# Nanobody design against a DUF3291 domain-containing protein

The target was a DUF3291 domain-containing protein from Candidatus Bathyarchaeota archaeon.

Target sequence: MVEARWISFADVEPAREYLALITYLPRKRYWSTFSFIRQSNAVQKQLKGSRGLIGYSLRAQLLGKKAWTVSVWEDERALIEFVGKSPHVDTMKNVGLGAERKFVRWKLLGSDIPPKWEDALAHLS

Starting nanobody, the first baseline: QVQLVESGGGLVQAGGSLRLSCAASGFTDDNELYYWYRQAPGKEREWVAAISYTGGTTEYADSVKGRFTISRDNAKNTVYLQMNSLKPEDTAVYYCYVFSSRGYWGQGTQVTVSA

Co-folded model of the target and the binder:
């Protein structure tokens, strides 16, 4: 497993509720360190400047085909806007890639941000 | 099995109105997000409007804000796009998109706005 460090864009209030999203990103080819860095840069470009983004991280199976993103949003409105504008949410077709991707959302308190990867991944099972 | 069927497209004069429908079936989760997208000839598909499963949260692209209204009929599992004050630049194929555990697209419905 390789993972990027949590990148924070905003302060959190410990008792305030936030909205997390985990996205499962299966790949046809194995992940390498090189392909992970490329994908990290692509995801960062997609997320940069998004309204209401609190923070995010990425994780992949080195020499495997699985990867995930976890992001935390101020509220549902911010998440809705991000999904609508984001190219990583297969907006062109639901053929193949769209059918394999999984998305799960859950609520968490500011005191639980950044979410632990083991907790975030448990939402996909 | 998930199905999305758009309807309500057609030809309308500028300043007119149309109401699009997206009948959604086969979803088992109660956390879907519903979107309308559109694609004009030679352009990339763009987001237009979104509504949460509960209908409690709506969002619009700046280009349609104040003219278009997204809504959902819970009993019919149908999402609507009310399009008012239509302009020629609103001419496009309009697509329903559902974001749930996966992303799902409809086949699209044509809207043509004449000058």
């Amino acid at each position: 497993m390789v993972e990027a460090r949590w990148i924070s864009f905003a302060d959190v209030e410990p008792a305030r509720e936030y909205l997390a999203l985990i996205t499962y990103l299966p790949r046809k080819r194995y992940w390498s360190t090189f392909s992970f860095i490329r994908q990290s840069n692509a995801v960062q470009k997609q997320l940069k400047g998004s309204r209401g983004l609190i923070g995010y991280s990425l994780r992949a199976q080195l020499l495997g085909k699985k990867a995930w993103t976890v992001s935390v949003w101020e509220d549902e409105r911010a998440l809705i806007e991000f999904v609508g504008k984001s190219p990583h949410v297969d907006t062109m077709k639901n053929v193949g890639l769209g059918a394999e991707r999984k998305f799960v959302r859950w609520k968490l308190l500011g005191s639980d941000i950044p979410p632990k990867w083991e907790d975030a991944l448990a939402h996909l099972s | 099995q998930v199905q999305l069927v758009e309807s309500g497209g057609g030809l309308v004069q500028a300043g007119g109105s149309l109401r699009l429908s997206c009948a959604a079936s086969g979803f088992t989760d109660d956390n879907e997000l519903y979107y309308w997208y559109r694609q004009a000839p030679g352009k990339e598909r763009e987001w237009v409007a979104a509504i949460s499963y509960t209908g409690g949260t709506t969002e619009y692209a700046d280009s349609v804000k104040g003219r278009f209204t997204i809504s959902r009929d819970n009993a019919k599992n149908t999402v609507y796009l009310q399009m008012n004050s239509l302009k020629p630049e609103d001419t496009a194929v309009y697509y329903c998109y559902v974001f749930s555990s996966r992303g799902y697209w409809g086949q699209g419905t044509q809207v043509t706005v004449s000058a």

All structures were modelled, so every binding effect below is a prediction rather than a measurement.

## 1. L33M, Y35L, S101K

Binder L33 touched target I80 and R105, Y35 covered target I80, V83 and G84 while hydrogen-bonding I80's backbone, and S101 paired backbones with target F103. The three changes likely left complex formation about the same. M33 added target L79 and K101 added target V104, while L35 kept only V83, so gains may have offset losses. The baseline stayed.

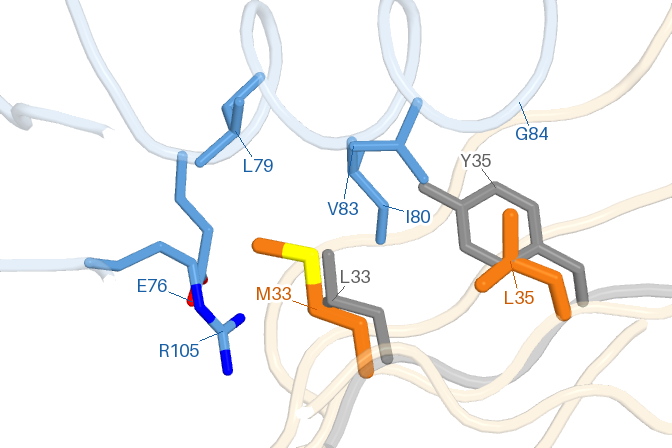
L33M and Y35L near target L79, I80 and V83, with old side chains gray, new ones orange and target residues blue. Each close-up shows one of several predicted models, with close polar atoms joined by dashes; only those that persist from model to model count as bonds in the text.

## 2. N31S, Y35I

In CDR1, N31's backbone hydrogen-bonded target R105, and Y35 lay against the target helix carrying I80. All told, this candidate was predicted to bind far more weakly. No reliable pose emerged. Branched isoleucine may fit the helix poorly, though N31S could share responsibility.

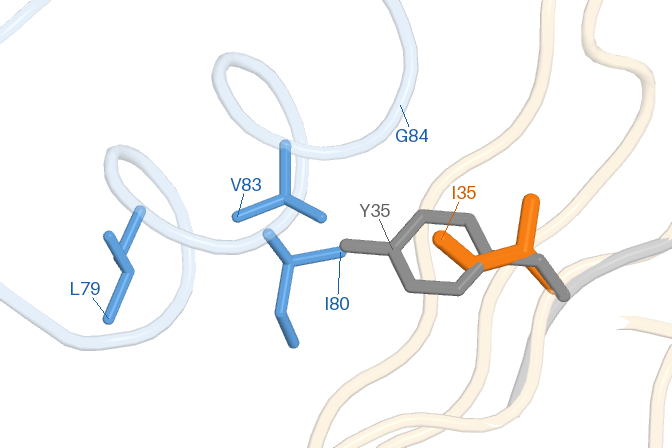
Y35I laid onto the baseline pose, beside target I80, V83 and G84.

## 3. L33I, Y35R

Binder L33 and Y35 both rested on target I80. The predicted effect of replacing them was a large decrease in binding. The nanobody could not be placed with confidence, plausibly because charged arginine suited this nonpolar patch poorly.

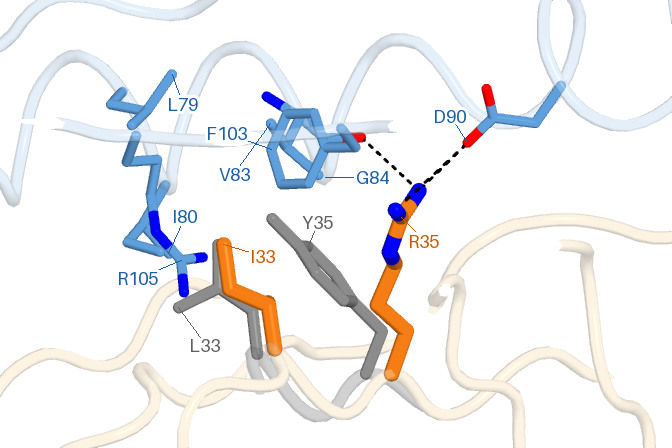
Y35R and L33I with target I80, V83, G84 and R105.

## 4. S52D, Y97F

Binder S52, in CDR2, grazed target E76 and I80, while Y97, in CDR3, touched target V89. Carrying both changes, the binder was expected to attach about as firmly. D52 approached like-charged E76, binder T57 lost its hydrogen bond there, and F97 had no consistent contact. These losses apparently cost little, and the baseline stayed.

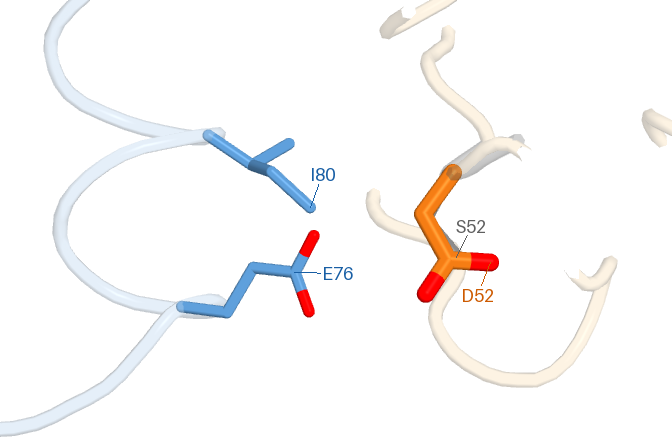
S52D beside target E76 and I80.

## 5. Y35F, E59T

Binder Y35 hydrogen-bonded the target helix, and E59 touched target I80 and formed a salt bridge with R77. With both changes introduced, predicted binding held roughly steady. F35 kept the ring's packing without the hydrogen bond, and T59 merely touched R77. Neither polar interaction seemed essential, but neither change was kept.

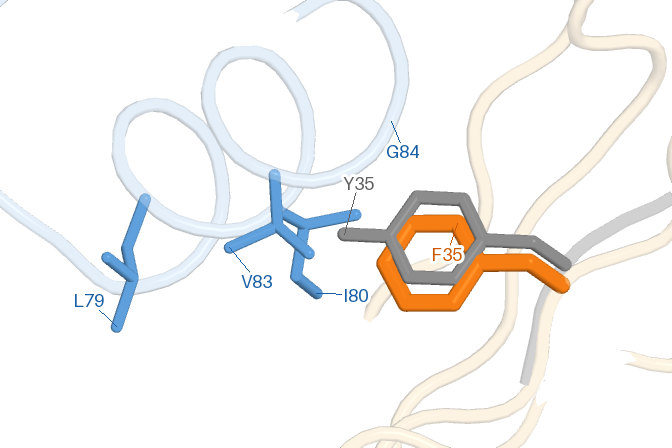
Y35F against target I80, V83 and G84.

## 6. N31E, Y35R, S101I

The backbones of binder N31 and S101 held target R105 and F103, while Y35 covered the helix. Modelled binding deteriorated sharply after these changes. No dependable pose was found. Arginine at 35, shared with candidate 3, was the likeliest cause, although it was not isolated.

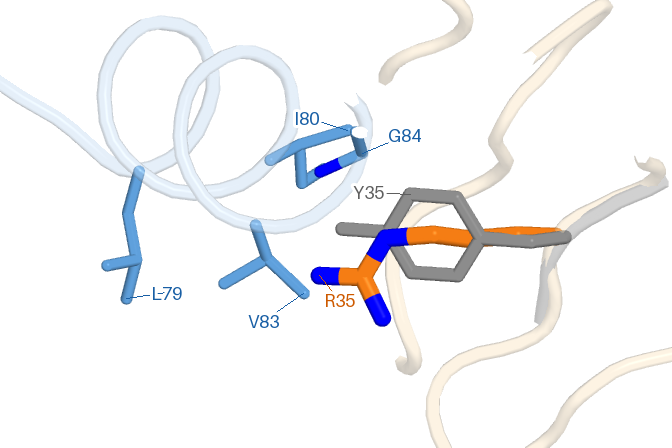
Y35R laid onto the baseline pose, near target I80, V83 and G84.

## 7. Y35K, F99L

Binder Y35 and F99 both contacted target V83, and F99 also met target F103. Replacing them likely disfavored complex formation strongly. The pose was uncertain, but removing two rings and placing a charge near nonpolar surface could account for the loss.

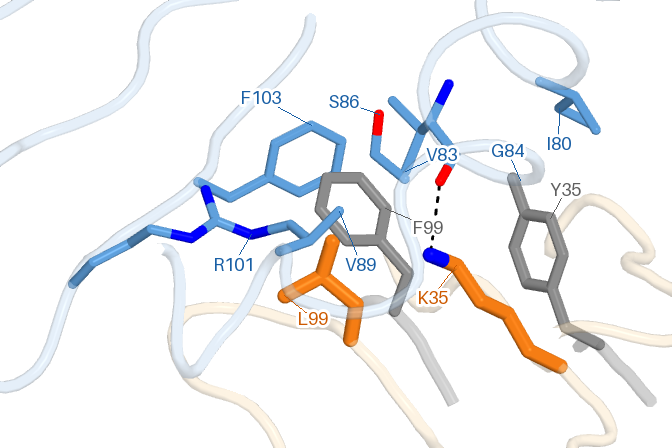
Y35K and F99L with target I80, V83 and F103.

## 8. N31D, E32Y, S101T

Binder N31 and S101 made backbone hydrogen bonds to the target strand, and E32 skimmed target R105. Overall, this candidate was predicted to bind about as well as the baseline, which stayed. Both bonds survived, as backbone interactions often do when side chains change. D31 added a salt bridge to R105 without evident benefit.

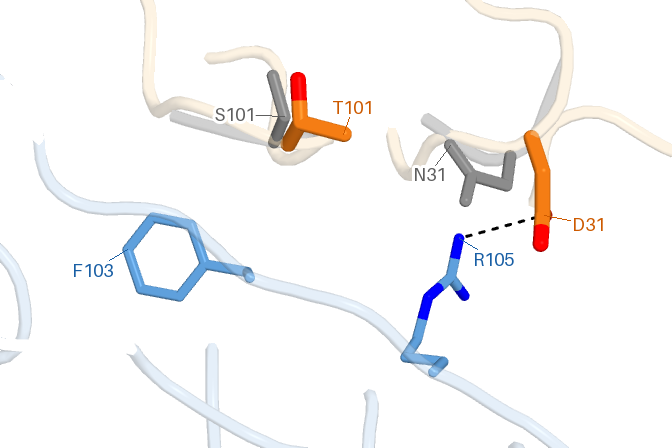
S101T and N31D beside target F103 and R105.

## 9. E59Y, S100K, R102N

Binder E59 paired with target R77, S100 brushed target F103, and R102 hydrogen-bonded the backbone of target A99. The computed result was a large decrease in binding. The pose shifted, N102 lost the A99 bond, and Y59 hydrogen-bonded target E76 while binder T57 lost its hold on E76, R77 and I80. Bulky tyrosine may have displaced CDR2.

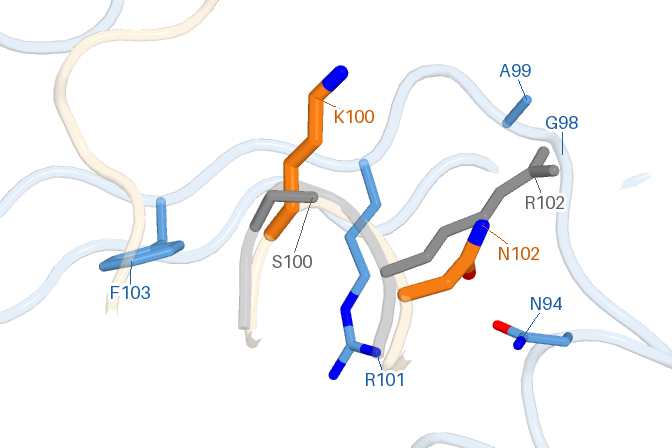
R102N and S100K near target A99, R101 and F103, with the old binder laid onto the new pose.

## 10. Y97S, F99Y

Binder Y97 leaned on target V89, and F99 on target V83 and F103. With these changes, the binder was expected to attach less firmly. S97 made no lasting contact, and Y99 kept V83 but lost F103. Reduced nonpolar packing by CDR3 was a plausible cause.

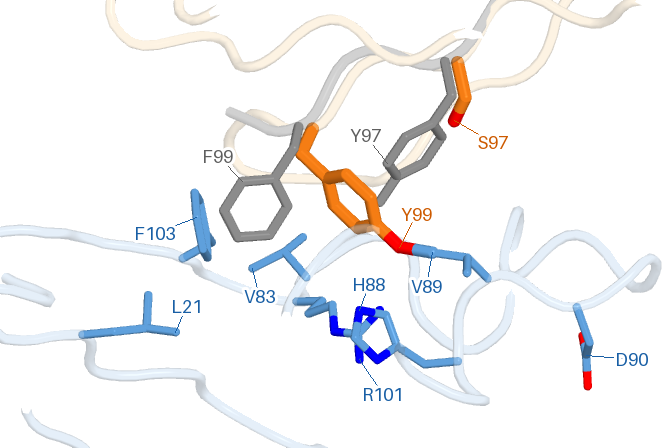
F99Y and Y97S with target V83, V89 and F103.

## 11. T57V, G103R, Y104L

Binder T57 hydrogen-bonded target E76 and touched R77 and I80, G103 grazed target G98 and F103, and Y104 had no regular partner. When the changes entered the baseline, predicted binding declined. In a shifted pose, V57 lost the hydrogen bond. R103 reached target H88, V89 and F103 but sat near target R101, where repulsion may have outweighed those gains.

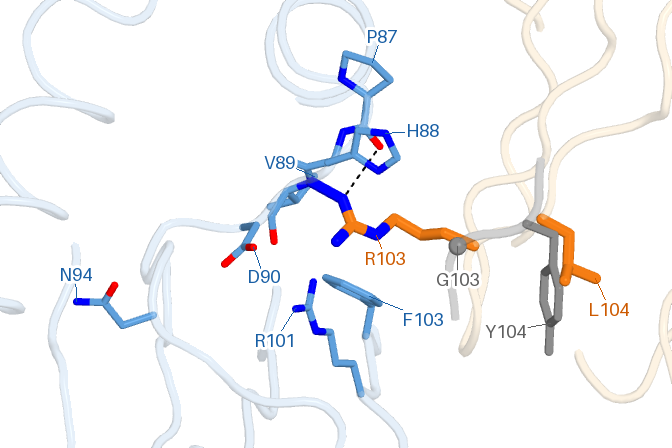
G103R and Y104L near target H88, V89, R101 and F103.

## 12. T57N, T58P, S101Y

Binder T57 contacted target E76, R77 and I80, T58's backbone bonded to R77, and S101 paired with target F103. Computed binding deteriorated after these changes. N57 kept only the E76 bond, and P58 lost contact. Y101 added target K102 and V104, apparently too little to compensate for a loosened CDR2.

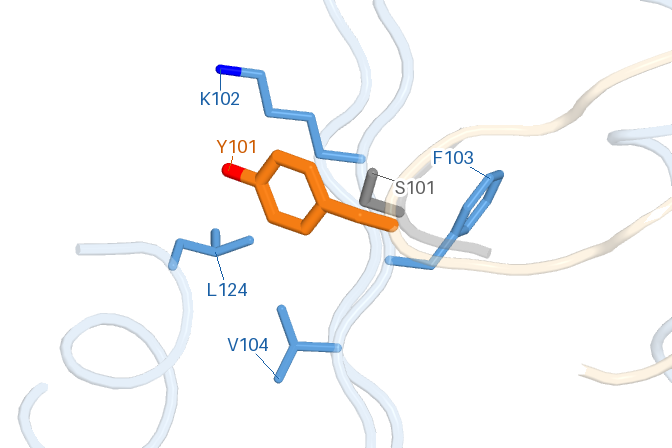
S101Y beside target K102, F103 and V104.

## 13. Y35N, G103L

Binder Y35 sat on the target helix, whereas G103 hardly reached the target. These changes likely disfavored complex formation by a wide margin. The pose moved, N35 lost contact, and framework W47 left target K85, although L103 packed against target F103. Asparagine was probably too small and polar to replace the ring.

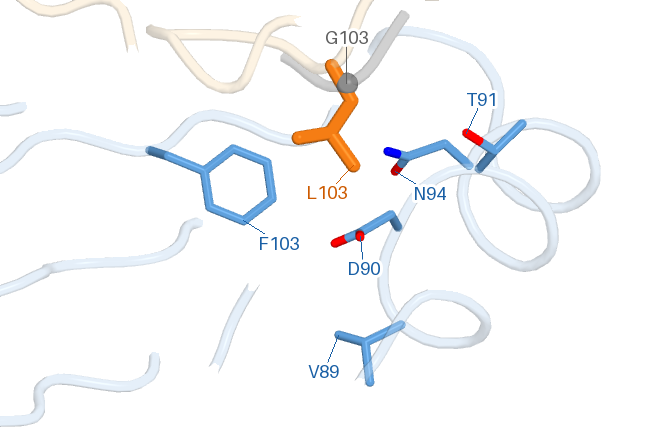
G103L near target V89 and F103.

## 14. S100A, G103D

Binder S100 and G103 both lay at the edge of target F103. Altogether, this candidate was predicted to bind more strongly, and it became the baseline. D103 formed a salt bridge with target R101 and packed against F103, while A100 remained peripheral. Binder N31, L33 and E59 also gained packing. Charge pairing was the likely reason, consistent with the decline when arginine occupied 103, though the two changes were not separated.

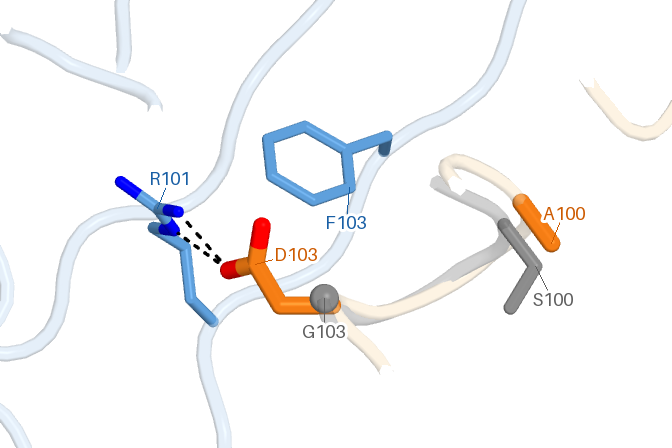
G103D and S100A beside target R101 and F103.

## 15. N31K, L33V, Y97V

In the new baseline, binder N31 held target R105, L33 touched target E76, I80 and R105, and Y97 met target V89. The predicted effect on binding was a decrease. K31 and V97 lost contact, V33 kept only I80, and the backbone bond to target F103 passed from binder S101 to A100. Smaller side chains at 33 and 97 probably covered less surface, and R105 may have repelled the lysine.

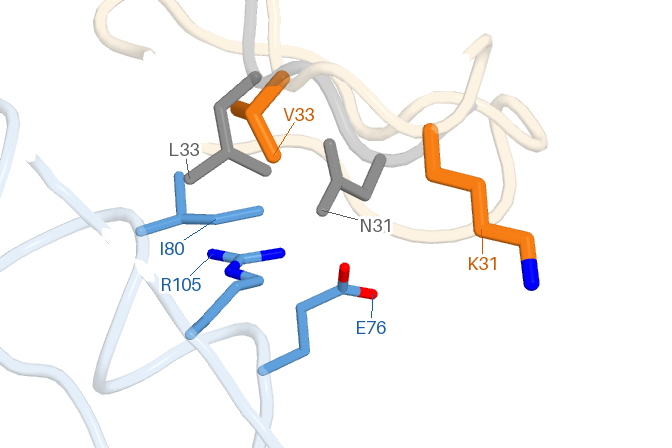
L33V and N31K with target E76, I80 and R105.

## 16. N31D, E32Y

Binder N31 bonded to and rested on target R105, which E32 only brushed. Carrying this pair, the binder was expected to hold less firmly. D31 gained a salt bridge to R105 but lay near negatively charged target E76. That repulsion might explain the contrast with candidate 8, which also included S101T and used the earlier baseline.

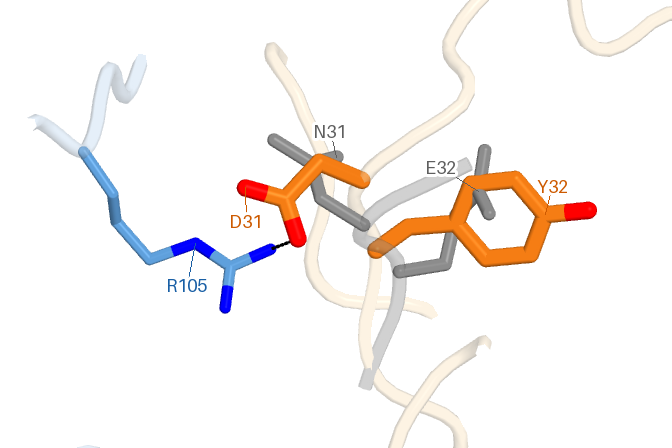
N31D and E32Y beside target R105.

## 17. S101D, R102G

Binder S101 paired backbones with target F103, and R102 now sat near like-charged target K102. With both replaced, predicted binding held about steady, and the baseline stayed. D101 kept the backbone bond and G102 made only glancing contact, suggesting that neither original side chain contributed much.

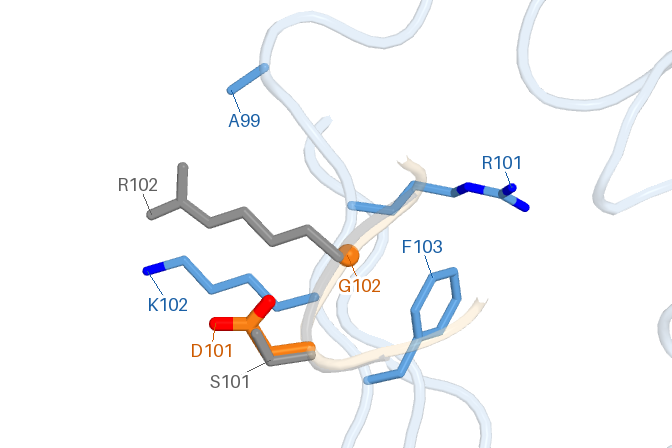
S101D and R102G near target R101, K102 and F103.

## 18. Y35W, S101G

Binder Y35 and S101 hydrogen-bonded the backbones of target I80 and F103, respectively. Modelled binding deteriorated greatly after these changes. Both new residues kept the old contacts, so local interactions did not explain the loss. Elsewhere, binder T58 lost its bond to target R77, and binder N31 and E59 lost packing. Tryptophan's bulk or glycine's flexibility may have disturbed the wider fit.

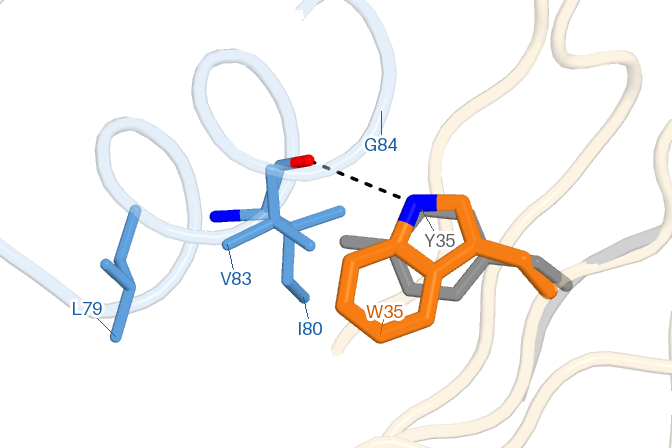
Y35W against target I80, V83 and G84.

## 19. L33W, F99Q, S101L

Binder L33 touched target E76, I80 and R105, F99 touched target L21, V83 and F103, and S101 paired with F103. Together the changes likely favored complex formation, and all were kept. W33 additionally reached target L19 and L79. Q99 gave up L21 and V83 but hydrogen-bonded R105, and L101 added packing against target K102. Broader coverage of helix and strand probably helped, though no single change could be credited.

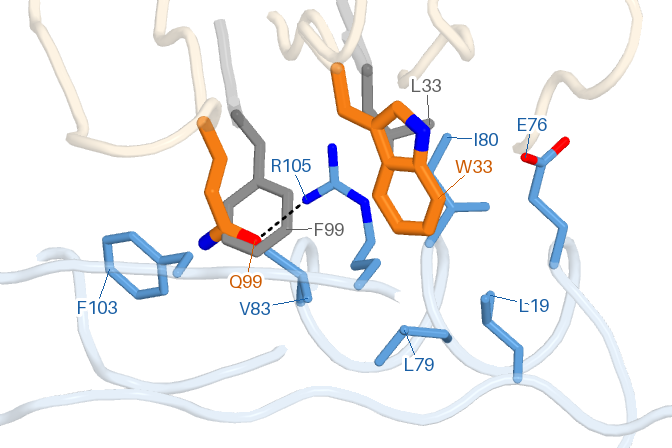
L33W and F99Q with target L19, L79, I80, F103 and R105.

## Final design and what the predictions favored

Candidate 19 was the best design, carrying L33W, F99Q, S100A, S101L and G103D. It had a confidently modelled interface and was predicted to bind far better than the starting nanobody.

Final sequence: QVQLVESGGGLVQAGGSLRLSCAASGFTDDNEWYYWYRQAPGKEREWVAAISYTGGTTEYADSVKGRFTISRDNAKNTVYLQMNSLKPEDTAVYYCYVQALRDYWGQGTQVTVSA

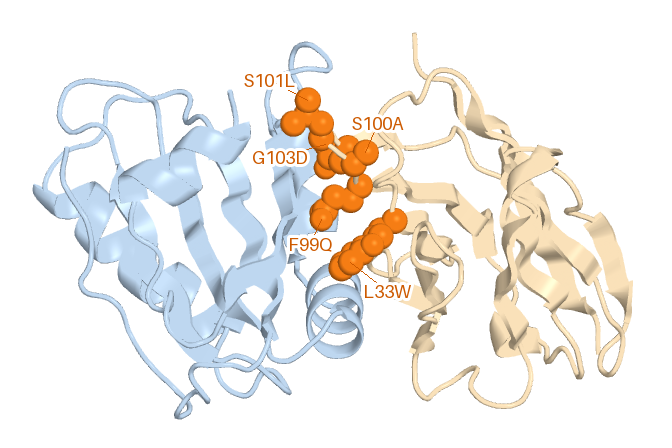
The final complex, with the target pale blue, the binder pale orange and side chains that differ from the start as orange spheres.

The predictions favored nonpolar coverage of target I80, V83 and G84 by binder positions 33 and 35. A large side chain appeared to suit 33, with tryptophan in the best design. At 35, tyrosine was retained and phenylalanine or leucine was tolerated. Candidates with arginine, lysine, asparagine, isoleucine or tryptophan there fared far worse, always alongside other changes.

Along the target strand, the favored design had an acidic residue at binder 103 facing target R101, and a side chain at 99 that kept contact with target F103. Binder 101 bonded through its backbone and accepted varied side chains. In CDR2, the predictions favored keeping T57 and T58 against target E76 and R77. They argued against shrinking 97 to serine or valine, placing positive charge near target R101, or counting on a new salt bridge at binder 31, where acidic target E76 lay close to R105.